# Mutating a minibinder against the Obg OCT domain

The target is the OCT domain of the GTPase Obg from Kocuria rhizophila.

Target sequence: RRGRDRREFVITREDRAEEPLYHVRGEKPERWVLQTDFNNDEAVGYLADRFAKLGIEDELFRIGAKPGNAVLIGPEENGVVFDWEP

Starting minibinder: QPPPGWYYYPGPQPAVIIKYGLKQDVGEENAKEEAAEELGISEEEFEELYEEFMEERRERRAAQ

All structures and outcomes here are computed rather than measured, and real binding may differ.

## Step 1: Y9R/D25A

Does Y9R/D25A tighten or loosen the modelled complex? It loosens it.

In the starting design, binder loop residue Y9 pairs its backbone with target V81, lies against V81, F82 and D83, and hydrogen bonds to D83. Binder D25, in helix 1, only grazes target A17. Losing the tyrosine seems the likelier cause, but the mutant cannot be placed reliably on the target. The start remains the incumbent, the best design so far.

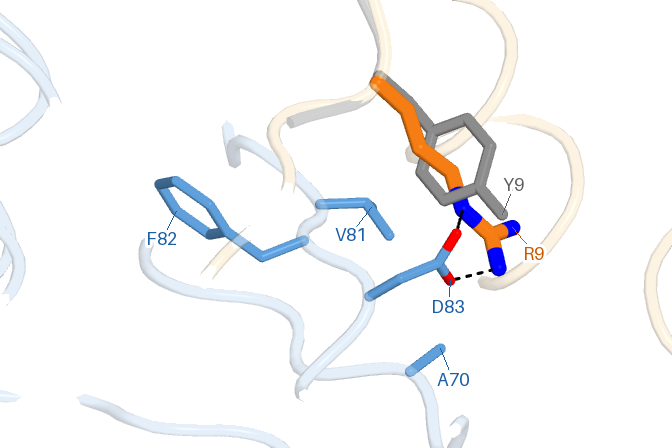
Y9R beside target V81, F82 and D83, with the old side chain gray, the new one orange and target residues blue. Dashes in these pictures mark polar contacts in a single prediction; a bond that most other predictions lack is treated as absent in the text.

## Step 2: P14V/R57Y

Does P14V/R57Y enhance binding? No, it reduces predicted binding.

Binder P14, in helix 1, rests on target V81, while R57, in helix 3, forms salt bridges with target E19 and D83. Tyrosine cannot supply that charge, though the mutant's position is too uncertain to say which mutation matters.

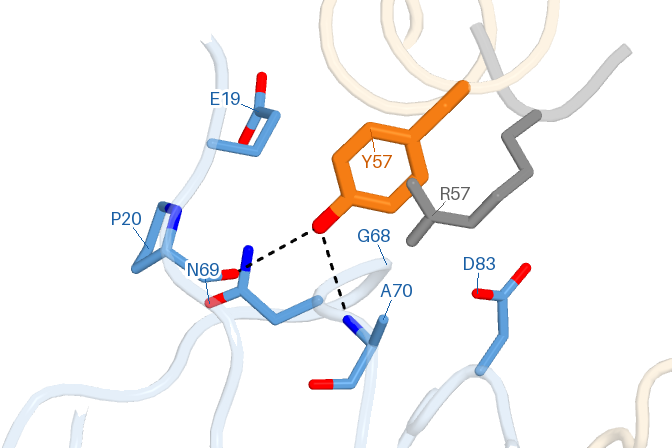
R57Y near target E19, G68 and D83.

## Step 3: I18E/L22Y

Would I18E/L22Y hurt the binder's grip? No, predicted binding holds about steady.

In helix 1, E18 keeps isoleucine's contact with target L21, reaches V81 and forms a salt bridge with R16. Binder Y22 trades target L21 for E14. Meanwhile binder R57 loses its salt bridges, perhaps cancelling the gains. The incumbent stays.

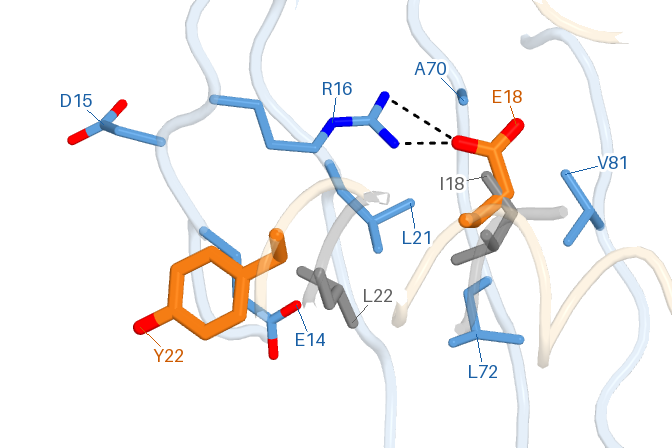
I18E/L22Y near target E14, R16, L21 and V81.

## Step 4: G5R/I18L

True or false: G5R/I18L strengthens binding? True, predicted binding improves.

Binder loop residue R5 keeps glycine's backbone hydrogen bond to target E85 and adds a salt bridge to E57. Binder L18 touches target V81 as well as L21. Either the charge pairing or the broader hydrophobic contact could be responsible, and both mutations carry forward.

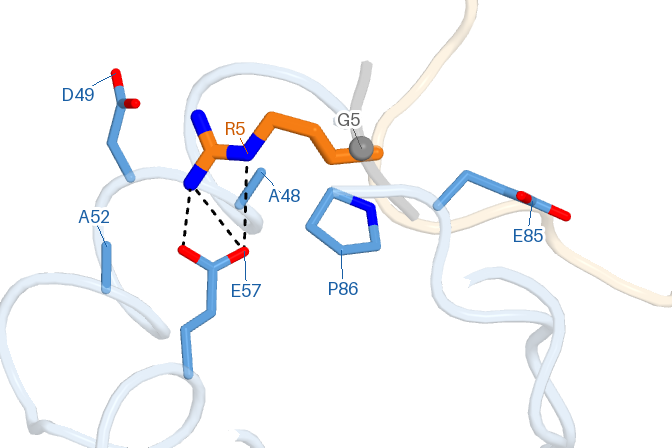
G5R near target D49, E57 and E85.

## Step 5: Y8F/L18E

Weaker or stronger: the binder with Y8F/L18E? Weaker, by prediction.

On the binder's strand, F8 meets target F38, V80 and F82, just as tyrosine does. Binder E18 gains a salt bridge to target R16 but puts a charge against hydrophobic L21 and V81, which may be costly. Binder R57 also loses its bonds to target G68 and D83. Neither mutation is kept.

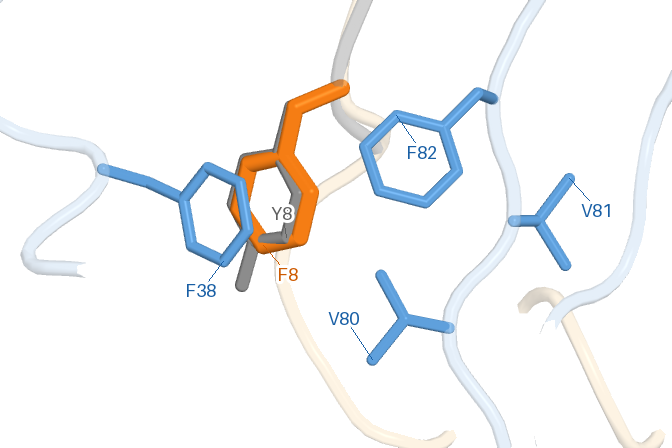
Y8F beside target F38, V80 and F82.

## Step 6: Y8Q/L18I

With Y8Q/L18I, would the binder hold on more firmly? No, less firmly in the model.

Both residues keep their target neighbours, although binder D25 loses a hydrogen bond to the backbone of target A17. Polar glutamine plausibly suits the target's greasy F38, V80 and F82 less well than a ring does, but the return to isoleucine may contribute.

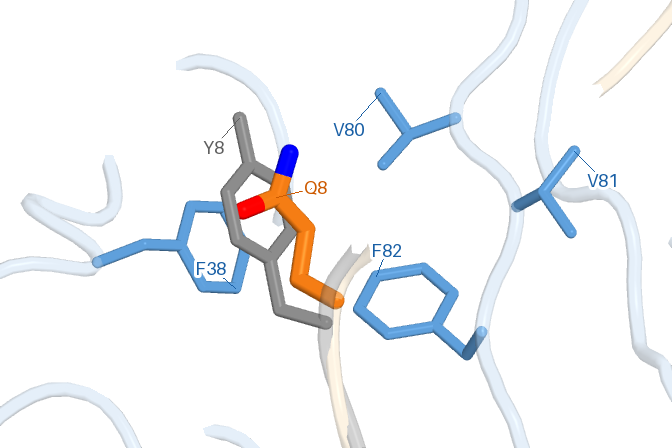
Y8Q beside target F38, V80 and F82.

## Step 7: W6F/R61L

Does W6F/R61L tighten or loosen the modelled complex? It loosens it.

Binder W6, on the strand, nestles among target A48, F51, I56, L60, V71, F82 and W84 and hydrogen bonds to E57. The smaller phenylalanine loses that bond, along with A48, I56 and V71. In helix 3, L61 gives up arginine's salt bridge to target E19. An underfilled pocket is the likely problem.

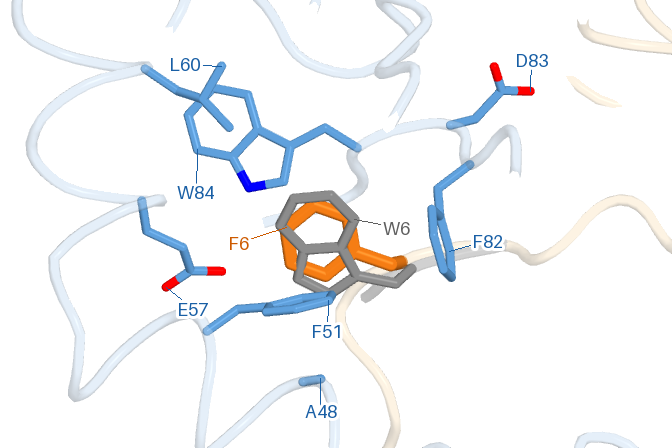
W6F among target F51, E57, L60, F82 and W84.

## Step 8: Y8F/L22V

Does Y8F/L22V enhance binding? Yes, predicted binding improves greatly, and this becomes the incumbent.

Binder F8 keeps its hydrophobic partners while shedding a hydroxyl. Binder V22 adds target L21 to its contacts with E14 and R16. Nearby, binder K19 now lies against target L21 and L72 and pairs with E14. The smaller valine may let helix 1 settle better. Y8F also appears in step 5's loss, and neither mutation is tested alone.

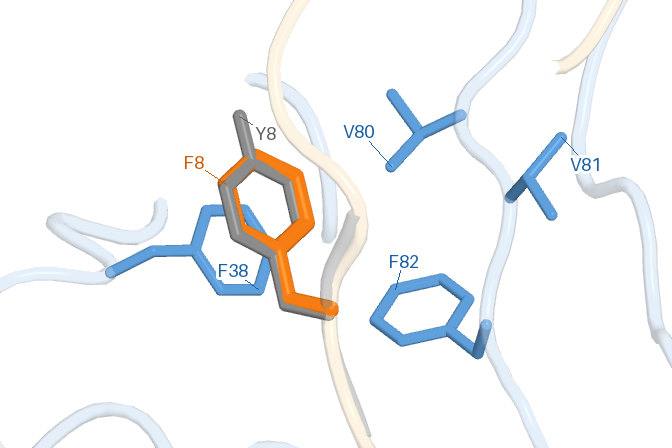
Y8F against target F38, V80 and F82.

## Step 9: W6N/V16R

Would W6N/V16R hurt the binder's grip? Yes, predicted binding weakens sharply.

Small, polar N6 retains only target F82 and W84 from the tryptophan's pocket, and binder R5 loses salt bridges to target D49 and E57. In helix 1, the new R16 pairs with target E76, apparently too little compensation.

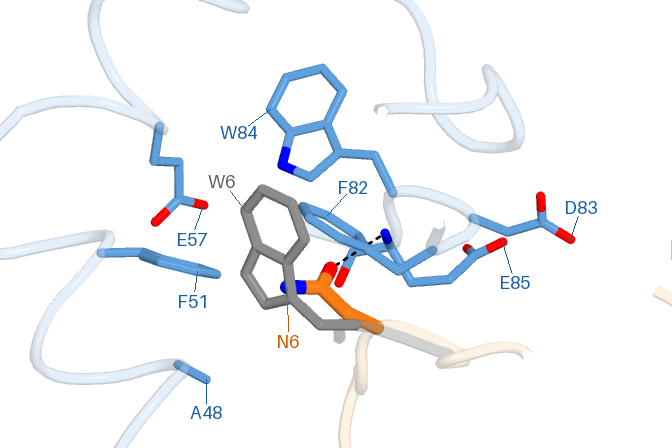
W6N near target F51, F82, W84 and E85.

## Step 10: W6R/R60H

True or false: W6R/R60H strengthens binding? False; predicted binding gets far weaker.

Binder R6 forms a salt bridge with target E57 but abandons the hydrophobic pocket, probably the main cost. Neighbouring R5 loses its salt bridges and backbone bond, while H60 in helix 3 lacks arginine's charge pairing with target D83 and E85.

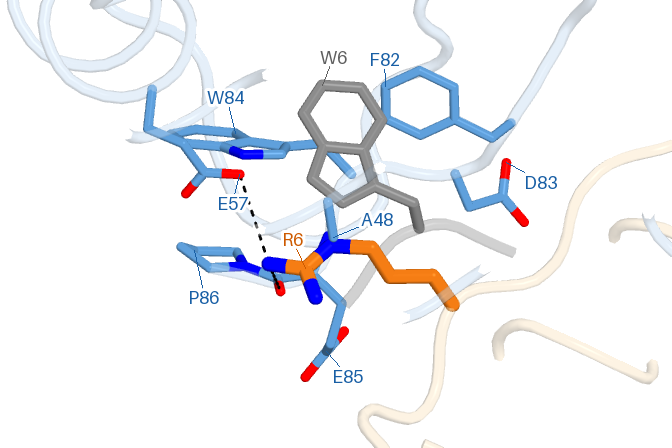
W6R near target E57, F82 and W84.

## Step 11: A15K/R61V

Weaker or stronger: the binder with A15K/R61V? Much weaker, by prediction.

Binder A15, in helix 1, only brushes the target. Lysine presses against target L72 and V81, while binder P14, L18 and K19 lose contacts, suggesting that its bulk displaces the helix. Binder V61 also forfeits the salt bridge to target E19.

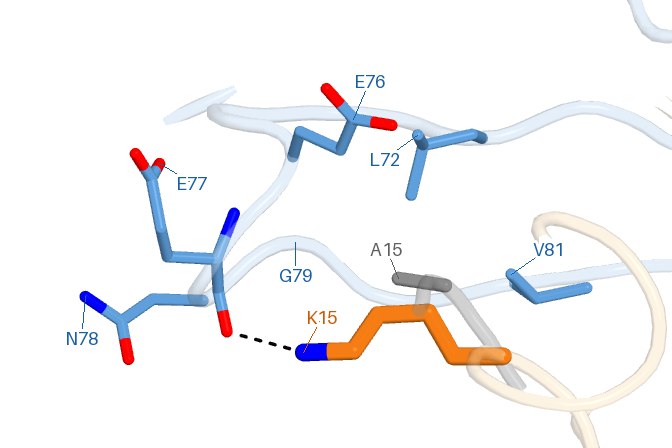
A15K near target L72, E77 and V81.

## Step 12: L18M/R61M

With L18M/R61M, would the binder hold on more firmly? No, about as firmly in the model, so the incumbent stays.

Binder M18 preserves the hydrophobic contact with target L21 and V81 and adds R16. Binder M61 still touches target G68 but cannot pair with E19. That salt bridge may be dispensable, unless M18 offsets its loss.

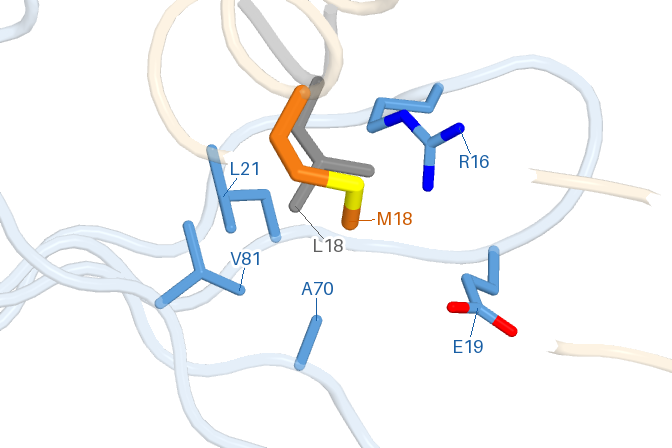
L18M beside target R16, L21 and V81.

## Step 13: P3Y/A15Y

Does P3Y/A15Y tighten or loosen the modelled complex? It loosens it.

Binder Y15 spreads across the target from L72 to V81 and hydrogen bonds to H23. However, binder K19 loses target L21 and E76, and loop residue Y3 gives up proline's contact with target E85. The new contacts seem not to repay those lost.

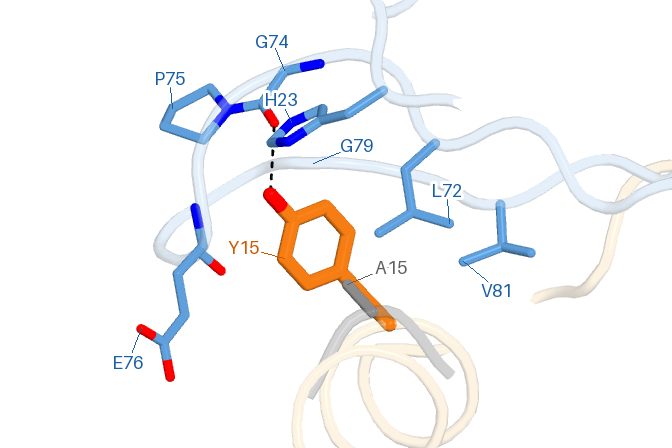
A15Y near target H23, L72, E76 and V81.

## Step 14: F8I/V22Y

Does F8I/V22Y enhance binding? No, predicted binding falls steeply.

Binder I8 still touches target F38, V80 and F82, though a branched chain may fit those aromatic neighbours less well. Binder Y22 exchanges target L21 for D15. Tyrosine here is tolerated in step 3, but there it replaces leucine in a different background, so blame remains uncertain.

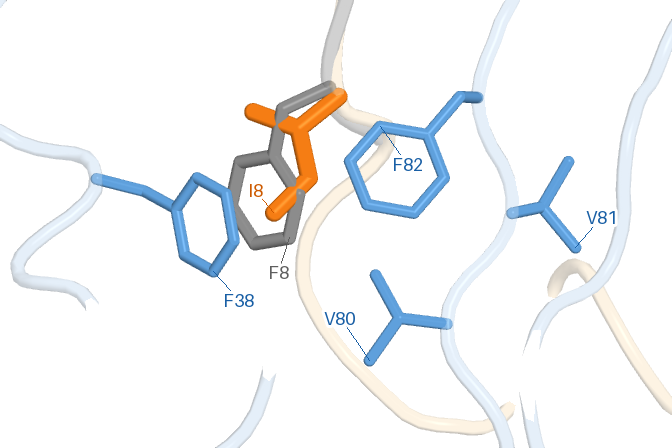
F8I beside target F38, V80 and F82.

## Step 15: K19G/E56R

Would K19G/E56R hurt the binder's grip? Yes, the predicted loss is large.

Glycine removes binder K19's salt bridges to target E14 and E76 and its contact with L21 and L72, and may also destabilize helix 1. Binder position 56, in helix 3, has no lasting target contact before or after, so the missing lysine is the likelier cause.

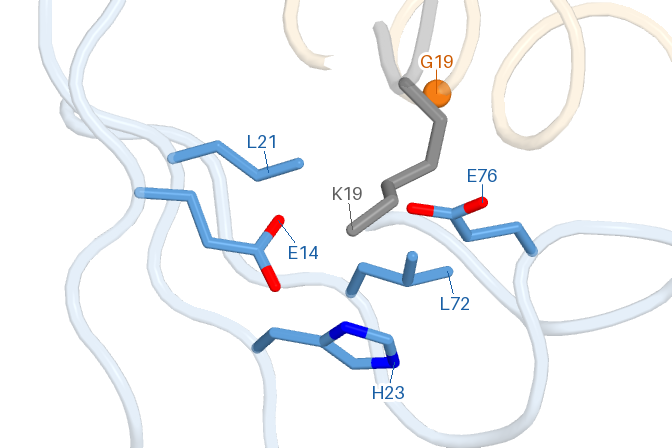
K19G near target E14, L21, L72 and E76.

## Step 16: P14A/E48R

True or false: P14A/E48R strengthens binding? False; predicted binding gets weaker.

Binder A14 touches target V81 as proline does, and neither residue at position 48, in helix 3, engages the target steadily. The contacts do not explain this result.

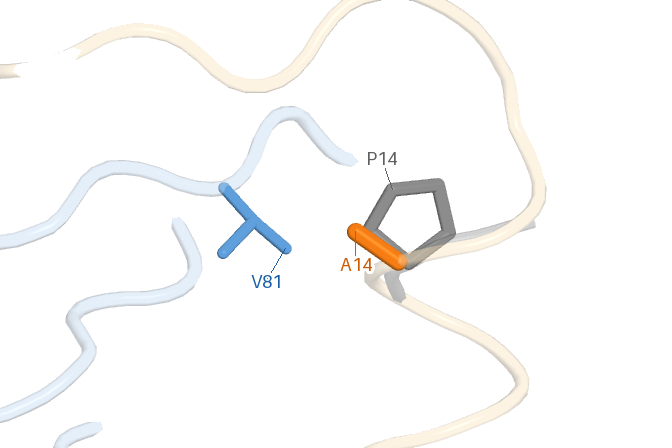
P14A beside target V81.

## Step 17: A15K/R57T

Weaker or stronger: the binder with A15K/R57T? Far weaker, by prediction.

The mutant has no reliable placement from which to read contacts. Lysine may crowd the surface around target L72, and threonine cannot reproduce binder R57's salt bridges to target E19 and D83.

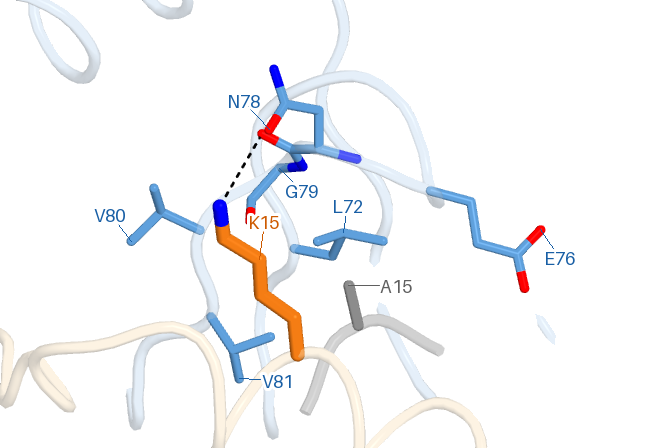
A15K near target L72, E76 and V81.

## What this target wants

The best design is the incumbent from step 8, carrying G5R/Y8F/I18L/L22V. It is predicted to bind far better than the start, with a confidently modelled interface.

Final sequence: QPPPRWYFYPGPQPAVILKYGVKQDVGEENAKEEAAEELGISEEEFEELYEEFMEERRERRAAQ

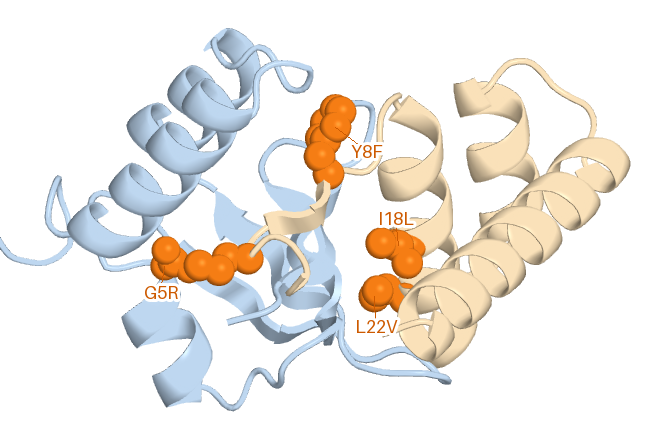
The final complex, with the target pale blue, the binder pale orange and the G5R/Y8F/I18L/L22V side chains as orange spheres.

Because mutations come in pairs, preferences at single positions are inferences. The predictions favor a binder whose residues 5 to 9 pair their backbone with target V81, D83 and E85. Along that stretch, they favor arginine at 5 for target D49 and E57, tryptophan at 6 to fill the hydrophobic pocket, phenylalanine at 8 and tyrosine at 9.

In helix 1, they favor proline at 14, a small residue at 15, leucine or methionine at 18, lysine at 19 and compact valine at 22. In helix 3, arginines at 57 and 60 complement target E19, D83 and E85, while the one at 61 looks more negotiable.

The predictions argue against replacing the binder's W6, losing the ring at 8, adding bulk at 15 or stripping the positive side chains from 19 and 57.